Q: The target is an acylphosphatase from Roseivivax, with this sequence: MAEIAAKVTVRGKVQGVGYRAYVQEKAAGAHVRGWVRNAEDGSVEALLAGEALDIEKVVQEMRGGPSGAQVEDVQSAPASTDEARGCKDLVVRQ

The starting design is a minibinder: SNGVDTAKYMRLVIKVARKARGLSPRDAMREIKKLIKEVERAIKKQEKKNKKHKAKTKKEAKKQEEEMKIMHAFRDSLVDLYEKYKRLAQ

The predicted pose of the binder on its target:
Amino acid sequence: MAEIAAKVTVRGKVQGVGYRAYVQEKAAGAHVRGWVRNAEDGSVEALLAGEALDIEKVVQEMRGGPSGAQVEDVQSAPASTDEARGCKDLVVRQ
Amino acid sequence: SNGVDTAKYMRLVIKVARKARGLSPRDAMREIKKLIKEVERAIKKQEKKNKKHKAKTKKEAKKQEEEMKIMHAFRDSLVDLYEKYKRLAQ
Repeated sequence: MAEIAAKVTVRGKVQGVGYRAYVQEKAAGAHVRGWVRNAEDGSVEALLAGEALDIEKVVQEMRGGPSGAQVEDVQSAPASTDEARGCKDLVVRQ
Repeated sequence: SNGVDTAKYMRLVIKVARKARGLSPRDAMREIKKLIKEVERAIKKQEKKNKKHKAKTKKEAKKQEEEMKIMHAFRDSLVDLYEKYKRLAQ
């Protein structure tokens, strides 16, 4: 099945609130693989690989975030599926 | 602007994917092919801009190069999707 990839950047009160675990949960439910990490600038960055509509589902869930988060901005752009190489599910990275 | 509006192409692929759910394989191929051509035009246009207006810093040059690499990879992913529907239409 053909996959695409998206790089997603989430800004707001999004670190230290369970955001990465939230993304893992939503990605698993949507059959999306890749990685998620806390960026040094305070954002959360994710690389999502899967079918286009499944990626969209995860991105929409990310706009809400877990109950402790305050999501101010979510930006997504195309990425290479090579960036998800070796990821069988959504893994947390440093 | 000096770069590709990559967010536009994420919106377009989502729109095409939604439309394709209601289409025959042949009609889905047609919609995907339209998007491939749009991406190819964007790549060609940006390559001309990059040649004409060269990056002034190493950081800017790397960004231009990475952006084009991503767009080519995205185009290749759409071709794979097109080929999936082509096989279904046979």

A: Every structure and every effect on binding described here is a prediction from modeling, not a measurement.

Q: In the binder's first helix, Val13 rests against the target's Ile4. What does Val13Ser do?

A: It comes out behind in the prediction, so the starting design remains the parent. The model cannot place the serine variant with confidence, which leaves no new contacts to describe. A small polar side chain is probably a poor substitute for valine beside a hydrophobic isoleucine.

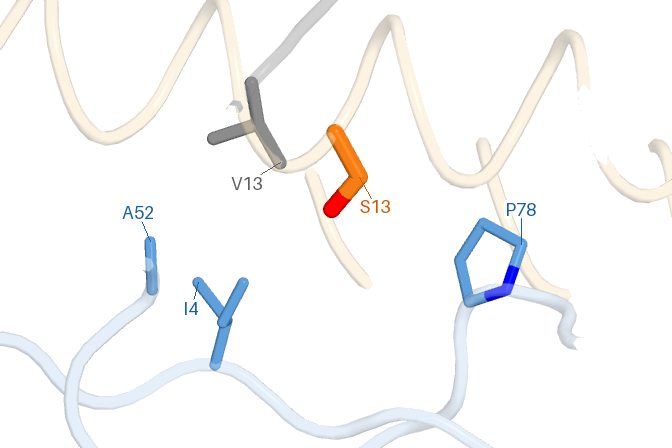
Val13Ser near the target's Ile4, Ala52 and Pro78, with the old side chain in gray, the new one in orange and target residues in blue. Each close-up shows one of several predicted models, with close polar atoms joined by dashes; the text goes by what most predictions agree on, which may be fewer bonds.

Q: Next door, the binder's Ile14 lies against Ala52 and Glu56 on a target helix. How does Ile14Phe fare?

A: It is predicted to strengthen binding greatly and becomes the parent. Phe14 keeps both partners and also reaches the target's Ile55, while the binder's Met71 picks up target Pro78. The larger ring likely covers hydrophobic surface that isoleucine leaves exposed.

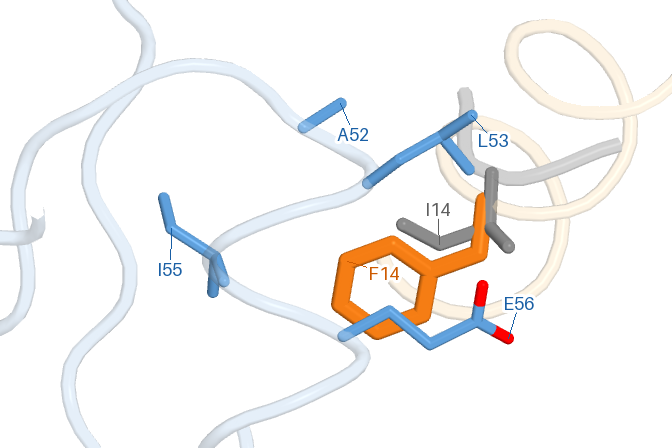
Ile14Phe with the target's Ala52, Leu53, Ile55 and Glu56.

Q: Ala73, in the binder's third helix, touches Ser80 in a target loop. What about Ala73Ser?

A: The predicted effect is negative, and alanine stays. Serine still meets Ser80 but makes no hydrogen bond to it. The contacts say little about the cause, though serine's lower tendency to form helices may contribute.

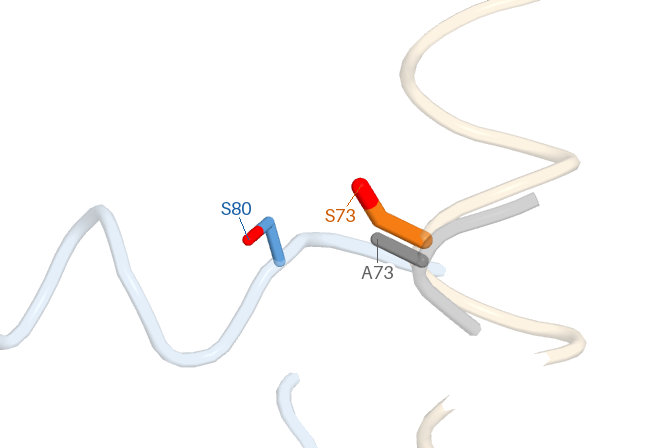
Ala73Ser beside the target's Ser80.

Q: One turn along that helix, Ser77 sits against the target's Ile4. What happens with Ser77His?

A: This design comes out behind the parent and is set aside. Histidine contacts the target's Ile4, Ala5 and Pro78 and hydrogen bonds to the backbone of Ala5 and Ala79. Around it, the packing is reshuffled: the binder's Tyr9, Ile70 and Ala73 gain target Pro78, Thr6 and Met71 lose it, and Ile70 leaves target Ala79. In this arrangement, the new bonds may not repay the disturbance.

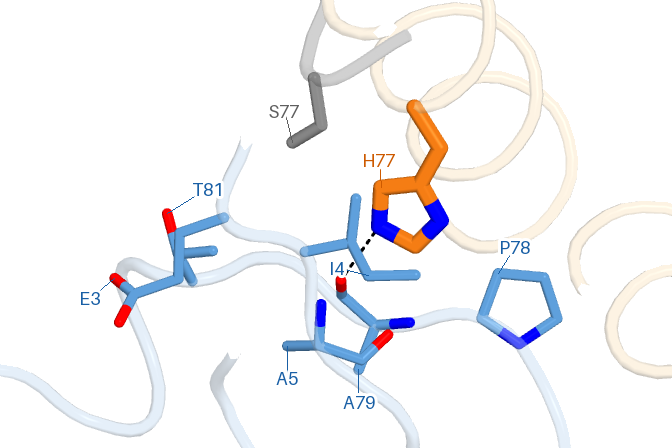
Ser77His among the target's Glu3, Ile4, Ala5, Pro78, Ala79 and Thr81.

Q: And if the same serine, next to target Ile4, is changed by Ser77Asp?

A: That is also expected to hurt, so the parent is unchanged. Aspartate gives up Ile4 and hydrogen bonds to the target's Thr81, including its backbone. The binder's Arg18 packs closer to target Glu56, but Phe14 loses target Ala52. Trading hydrophobic contact for polar bonds seems a poor exchange, perhaps made worse by putting a negative charge near an acidic target surface.

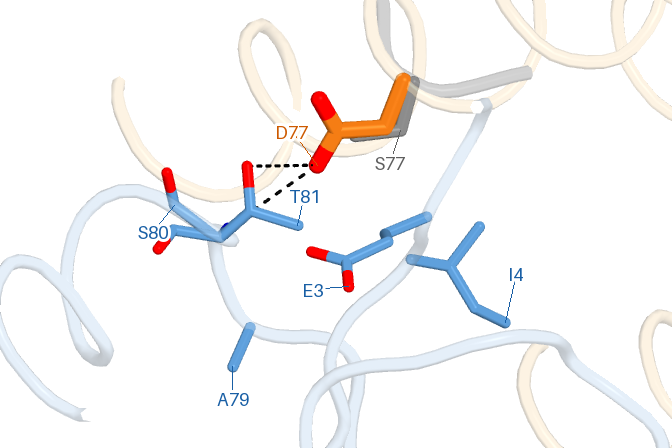
Ser77Asp with the target's Glu3, Ile4, Ala79, Ser80 and Thr81.

Q: Lys15, in the binder's first helix, has no lasting contact with the target. Does Lys15Arg matter?

A: It is predicted to be tolerated, with essentially no change, and is not carried forward. Arginine finds no steady partner either, as might be expected when one positive side chain replaces another outside the interface.

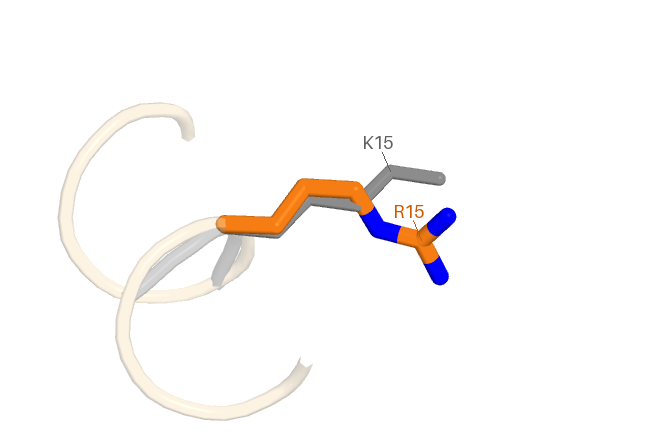
Lys15Arg, with no target residue close enough to be drawn.

Q: In the same helix, Tyr9 only grazes the target's Pro78. What is the prediction for Tyr9His?

A: The mutation is predicted to be very damaging, so tyrosine stays. Histidine has no stable contact with the target, and the third helix suffers too: the binder's Met71, Ala73 and Ser77 lose the target's Pro78, Ser80 and Ile4, respectively. That suggests tyrosine helps hold the binder's helices in position, a role its faint target contact would not reveal.

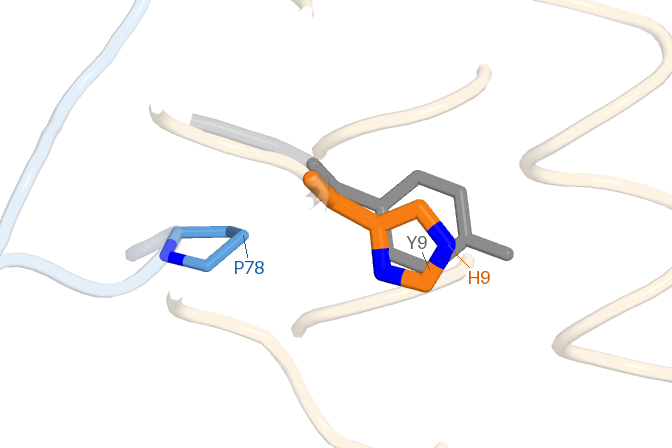
Tyr9His near the target's Pro78.

Q: The binder's Met10 lies across the target's strand residues Ala6, Ser76, Ala77 and Pro78. How does Met10Arg do?

A: It falls far behind in the prediction and is dropped. No reliable bound arrangement emerges. Methionine suits this largely nonpolar patch, whereas arginine would presumably have to bury a charge there.

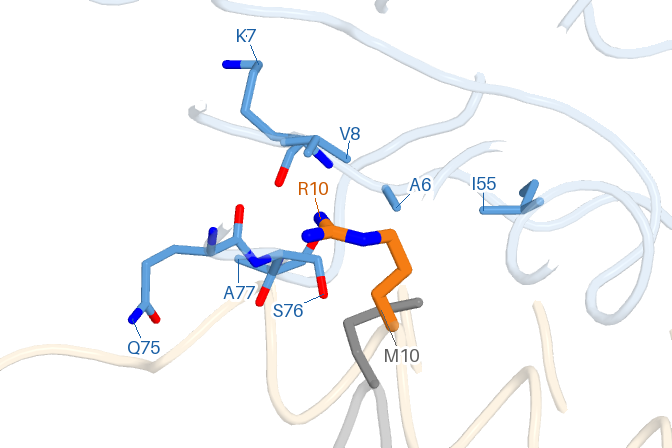
Met10Arg, laid onto the parent's pose, with target residues including Ala6, Val8, Ile55, Ser76 and Ala77.

Q: Phe74, in the binder's third helix, contacts the target's Ile4 and Pro78. What does Phe74Arg bring?

A: The predicted effect is strongly negative, and the parent stands. Again the model is unsure where the binder sits. Isoleucine and proline offer good surfaces for an aromatic ring but nothing to balance a charge, which is the likely problem.

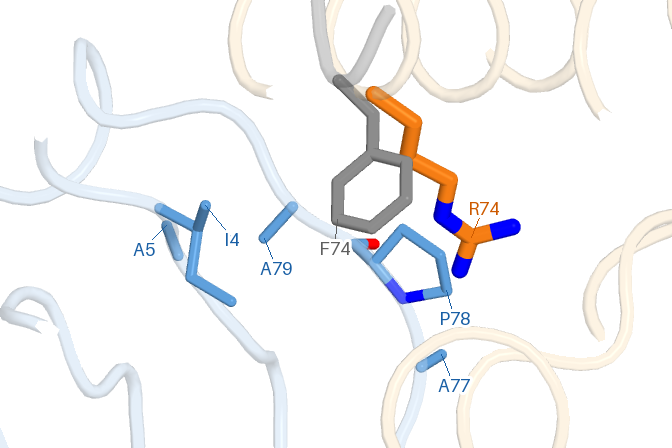
Phe74Arg, laid onto the parent's pose, with the target's Ile4, Ala5, Ala77, Pro78 and Ala79.

Q: The binder's Arg18 leans on the target's Leu53 and forms a salt bridge with its Glu56. What about Arg18Lys?

A: It is predicted to weaken binding, so arginine is kept. Lysine preserves both interactions, so the contacts alone do not explain the result. Arginine's broad, flat end group may simply pair better with the glutamate.

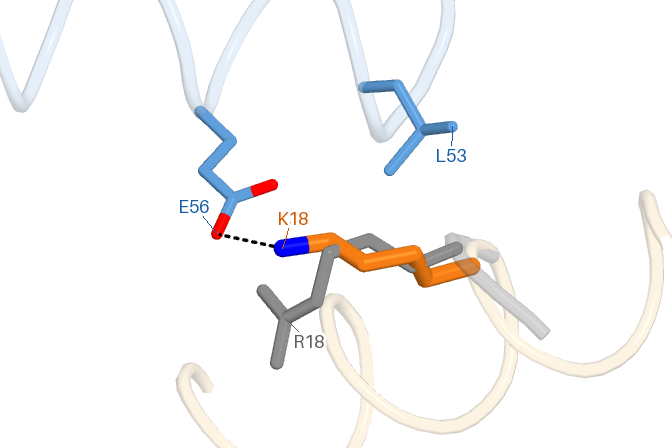
Arg18Lys with the target's Leu53 and Glu56.

Q: Leu78, in the binder's third helix, just brushes the target's Ile4. How does Leu78Met turn out?

A: It comes out ahead in the prediction, and the parent now carries Ile14Phe and Leu78Met. Methionine itself has no steady target contact. Elsewhere, the binder's Tyr9 and Ala73 gain target Pro78, Ile70 moves from target Ala79 to Ala77, and Thr6 loses target Ala77 and Pro78. The benefit seems indirect, possibly because a flexible side chain lets the helices settle differently.

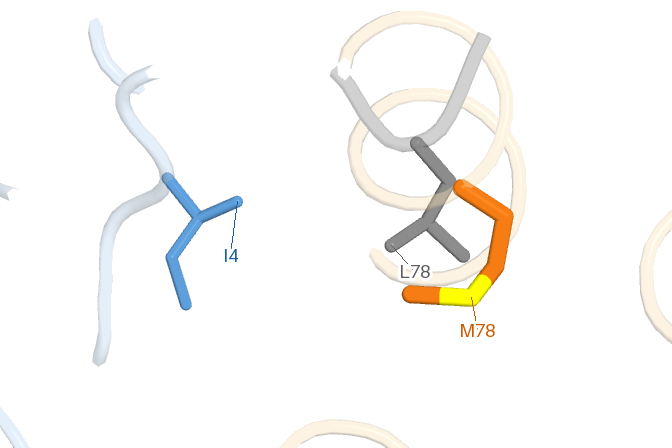
Leu78Met near the target's Ile4.

Q: In this parent, the binder's Phe74 rests on the target's Pro78. What happens with Phe74Leu?

A: It is expected to hurt a great deal and is not kept. The binder shifts, and leucine lands on target Ile4 instead. The binder's Tyr9, Phe14 and Ile70 lose the target's Pro78, Ala52 and Ala77, respectively. Taken with the arginine result, this suggests that the position needs the size and flat shape of the ring as well as its hydrophobicity.

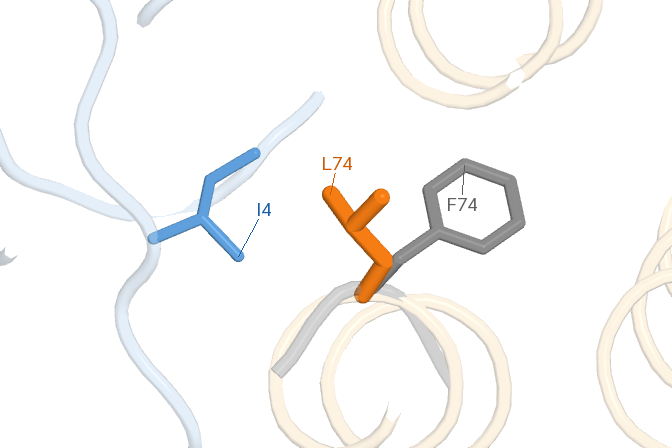
Phe74Leu beside the target's Ile4, with the old binder laid onto the new pose.

Q: Further along the third helix, Leu81 makes only glancing contact with the target's Ala2. What does Leu81Ala do?

A: The design comes out far behind in the prediction, so leucine stays. Alanine only skims the target's Met1 and Ala2. The binder's Thr6 and Ala73 gain target Ala77 and Ser80, but its Tyr9, Arg18 and Ile70 lose their packing on target Pro78, Leu53 and Ala77. Such scattered changes hint that leucine supports the binder's own structure.

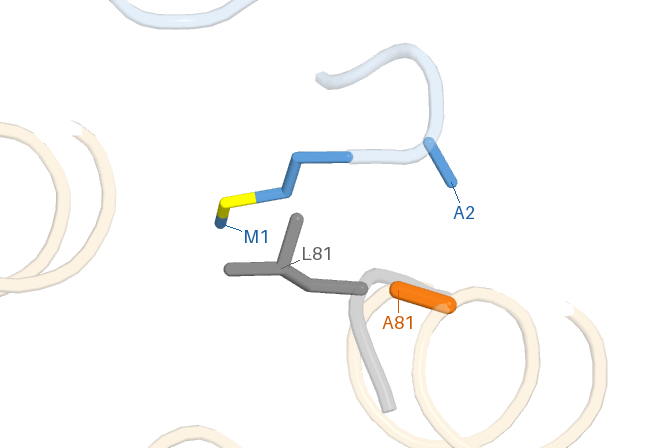
Leu81Ala near the target's Met1 and Ala2.

Q: What about Leu81Val, at that same light contact with target Ala2?

A: It is predicted to be damaging, though less so than alanine, and the parent is retained. Valine does pack against Ala2, the binder's Thr6 gains target Ala77 and Pro78, and Arg18 packs on target Glu56. However, the binder's Tyr9 and Ala73 lose target Pro78, and Ile70 loses target Ala77. The order of leucine, valine and alanine fits a need for hydrophobic bulk here.

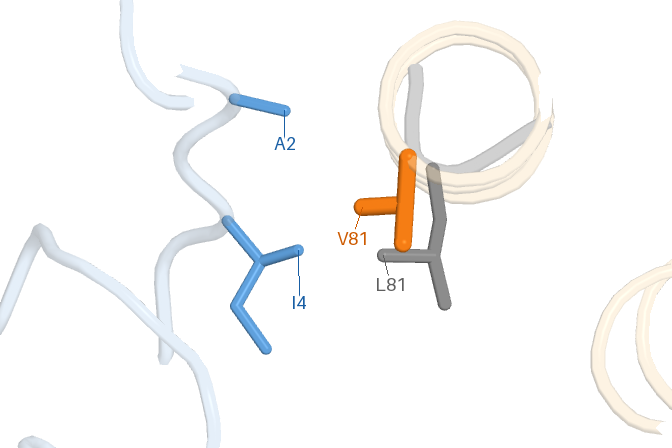
Leu81Val with the target's Ala2 and Ile4.

Q: The binder's Ser77 still touches target Ile4, and it now has Met78 beside it. How does Ser77His fare in this parent?

A: Here it is predicted to be advantageous, and it joins the parent. The binder takes up a shifted pose in which histidine contacts the target's Met1, Ile4, Glu51 and Ala52 and hydrogen bonds to the backbone of Ala2 and Ala52. The binder's Thr6 and Ala7 gain target Pro78, and Lys69 forms a salt bridge with target Asp82. In exchange, its Tyr9, Met10 and Arg18 lose packing on target Pro78, Ala6 and Leu53.

Only Leu78Met separates this design from the earlier histidine variant. Methionine may therefore allow an arrangement in which the ring fits between the start of the target chain and its helix.

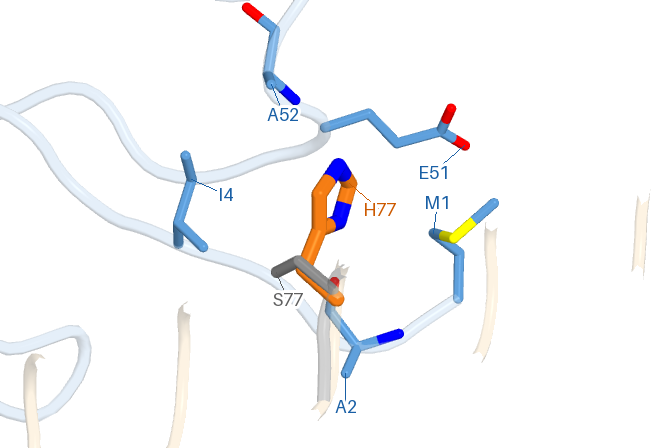
Ser77His with the target's Met1, Ala2, Ile4, Glu51 and Ala52, with the old binder laid onto the new pose.

Q: The neighboring binder residue, Asp76, barely reaches the target's Ala2. Does Asp76Asn change anything?

A: The predicted effect is neutral, and aspartate stays. Asparagine makes the same marginal contact, so the charge seems to matter little here.

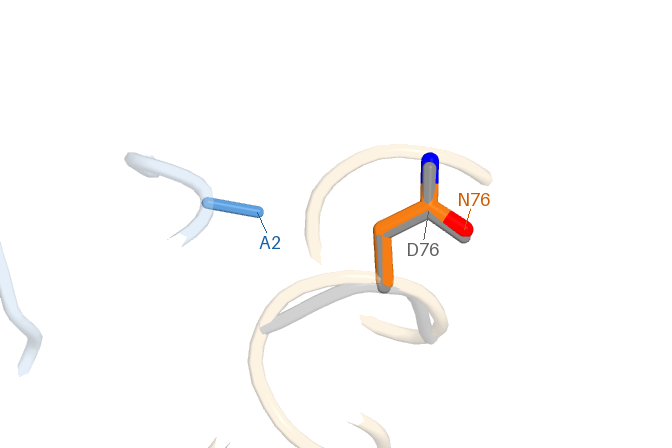
Asp76Asn near the target's Ala2.

Q: The binder's Phe14 now packs against the target's Ala52 and Ile55. What about Phe14Trp?

A: It comes out about level in the prediction, so phenylalanine is kept. Tryptophan contacts target Ala52 and Glu56 and hydrogen bonds to the backbone of Ala52, but gives up Ile55. The gains and the loss may roughly cancel.

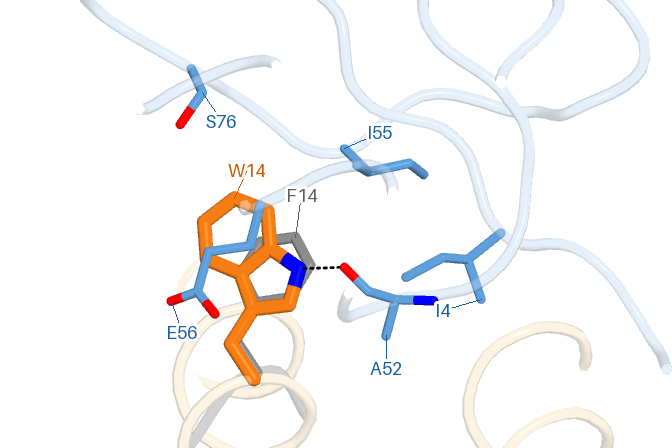
Phe14Trp with the target's Ile4, Ala52, Ile55, Glu56 and Ser76.

Q: Which design is best overall?

A: The one carrying Ile14Phe, Ser77His and Leu78Met. It comes out far ahead of the starting design in the prediction, with a confidently modeled interface.

Its sequence is: SNGVDTAKYMRLVFKVARKARGLSPRDAMREIKKLIKEVERAIKKQEKKNKKHKAKTKKEAKKQEEEMKIMHAFRDHMVDLYEKYKRLAQ

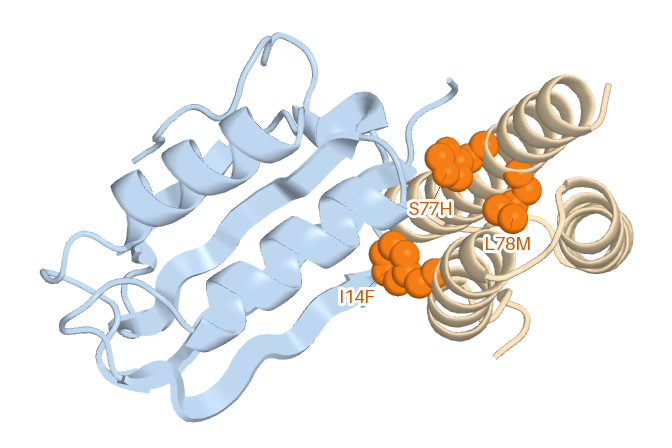
The final complex, with the target in pale blue, the binder in pale orange and the side chains that differ from the start as orange spheres.

Q: What does this target want from a binder?

A: The predictions favor a hydrophobic center. That means an aromatic ring at binder position 14 against the target's Ala52 and Ile55, methionine at 10 across target Ser76 to Pro78, and phenylalanine at 74 by target Ile4 and Pro78. Valine is preferred to serine at 13, and alanine to serine at 73. In the best design, the binder's Thr6, Ala7 and Ile70 also cover target Pro78, while Ala17 and Arg21 rest on target Leu53.

Polar interactions surround this center. The binder's Arg18 pairs with target Glu56, Lys69 pairs with target Asp82, and Asp80 bonds to the backbone of target Ala2. Histidine at 77 adds backbone hydrogen bonds, but is favored only with methionine at 78.

The predictions argue against arginine at binder positions 10 and 74, leucine at 74, aspartate at 77 and lysine at 18. They also favor keeping the binder's Tyr9 and Leu81, which touch the target little but probably support the residues that carry the interface.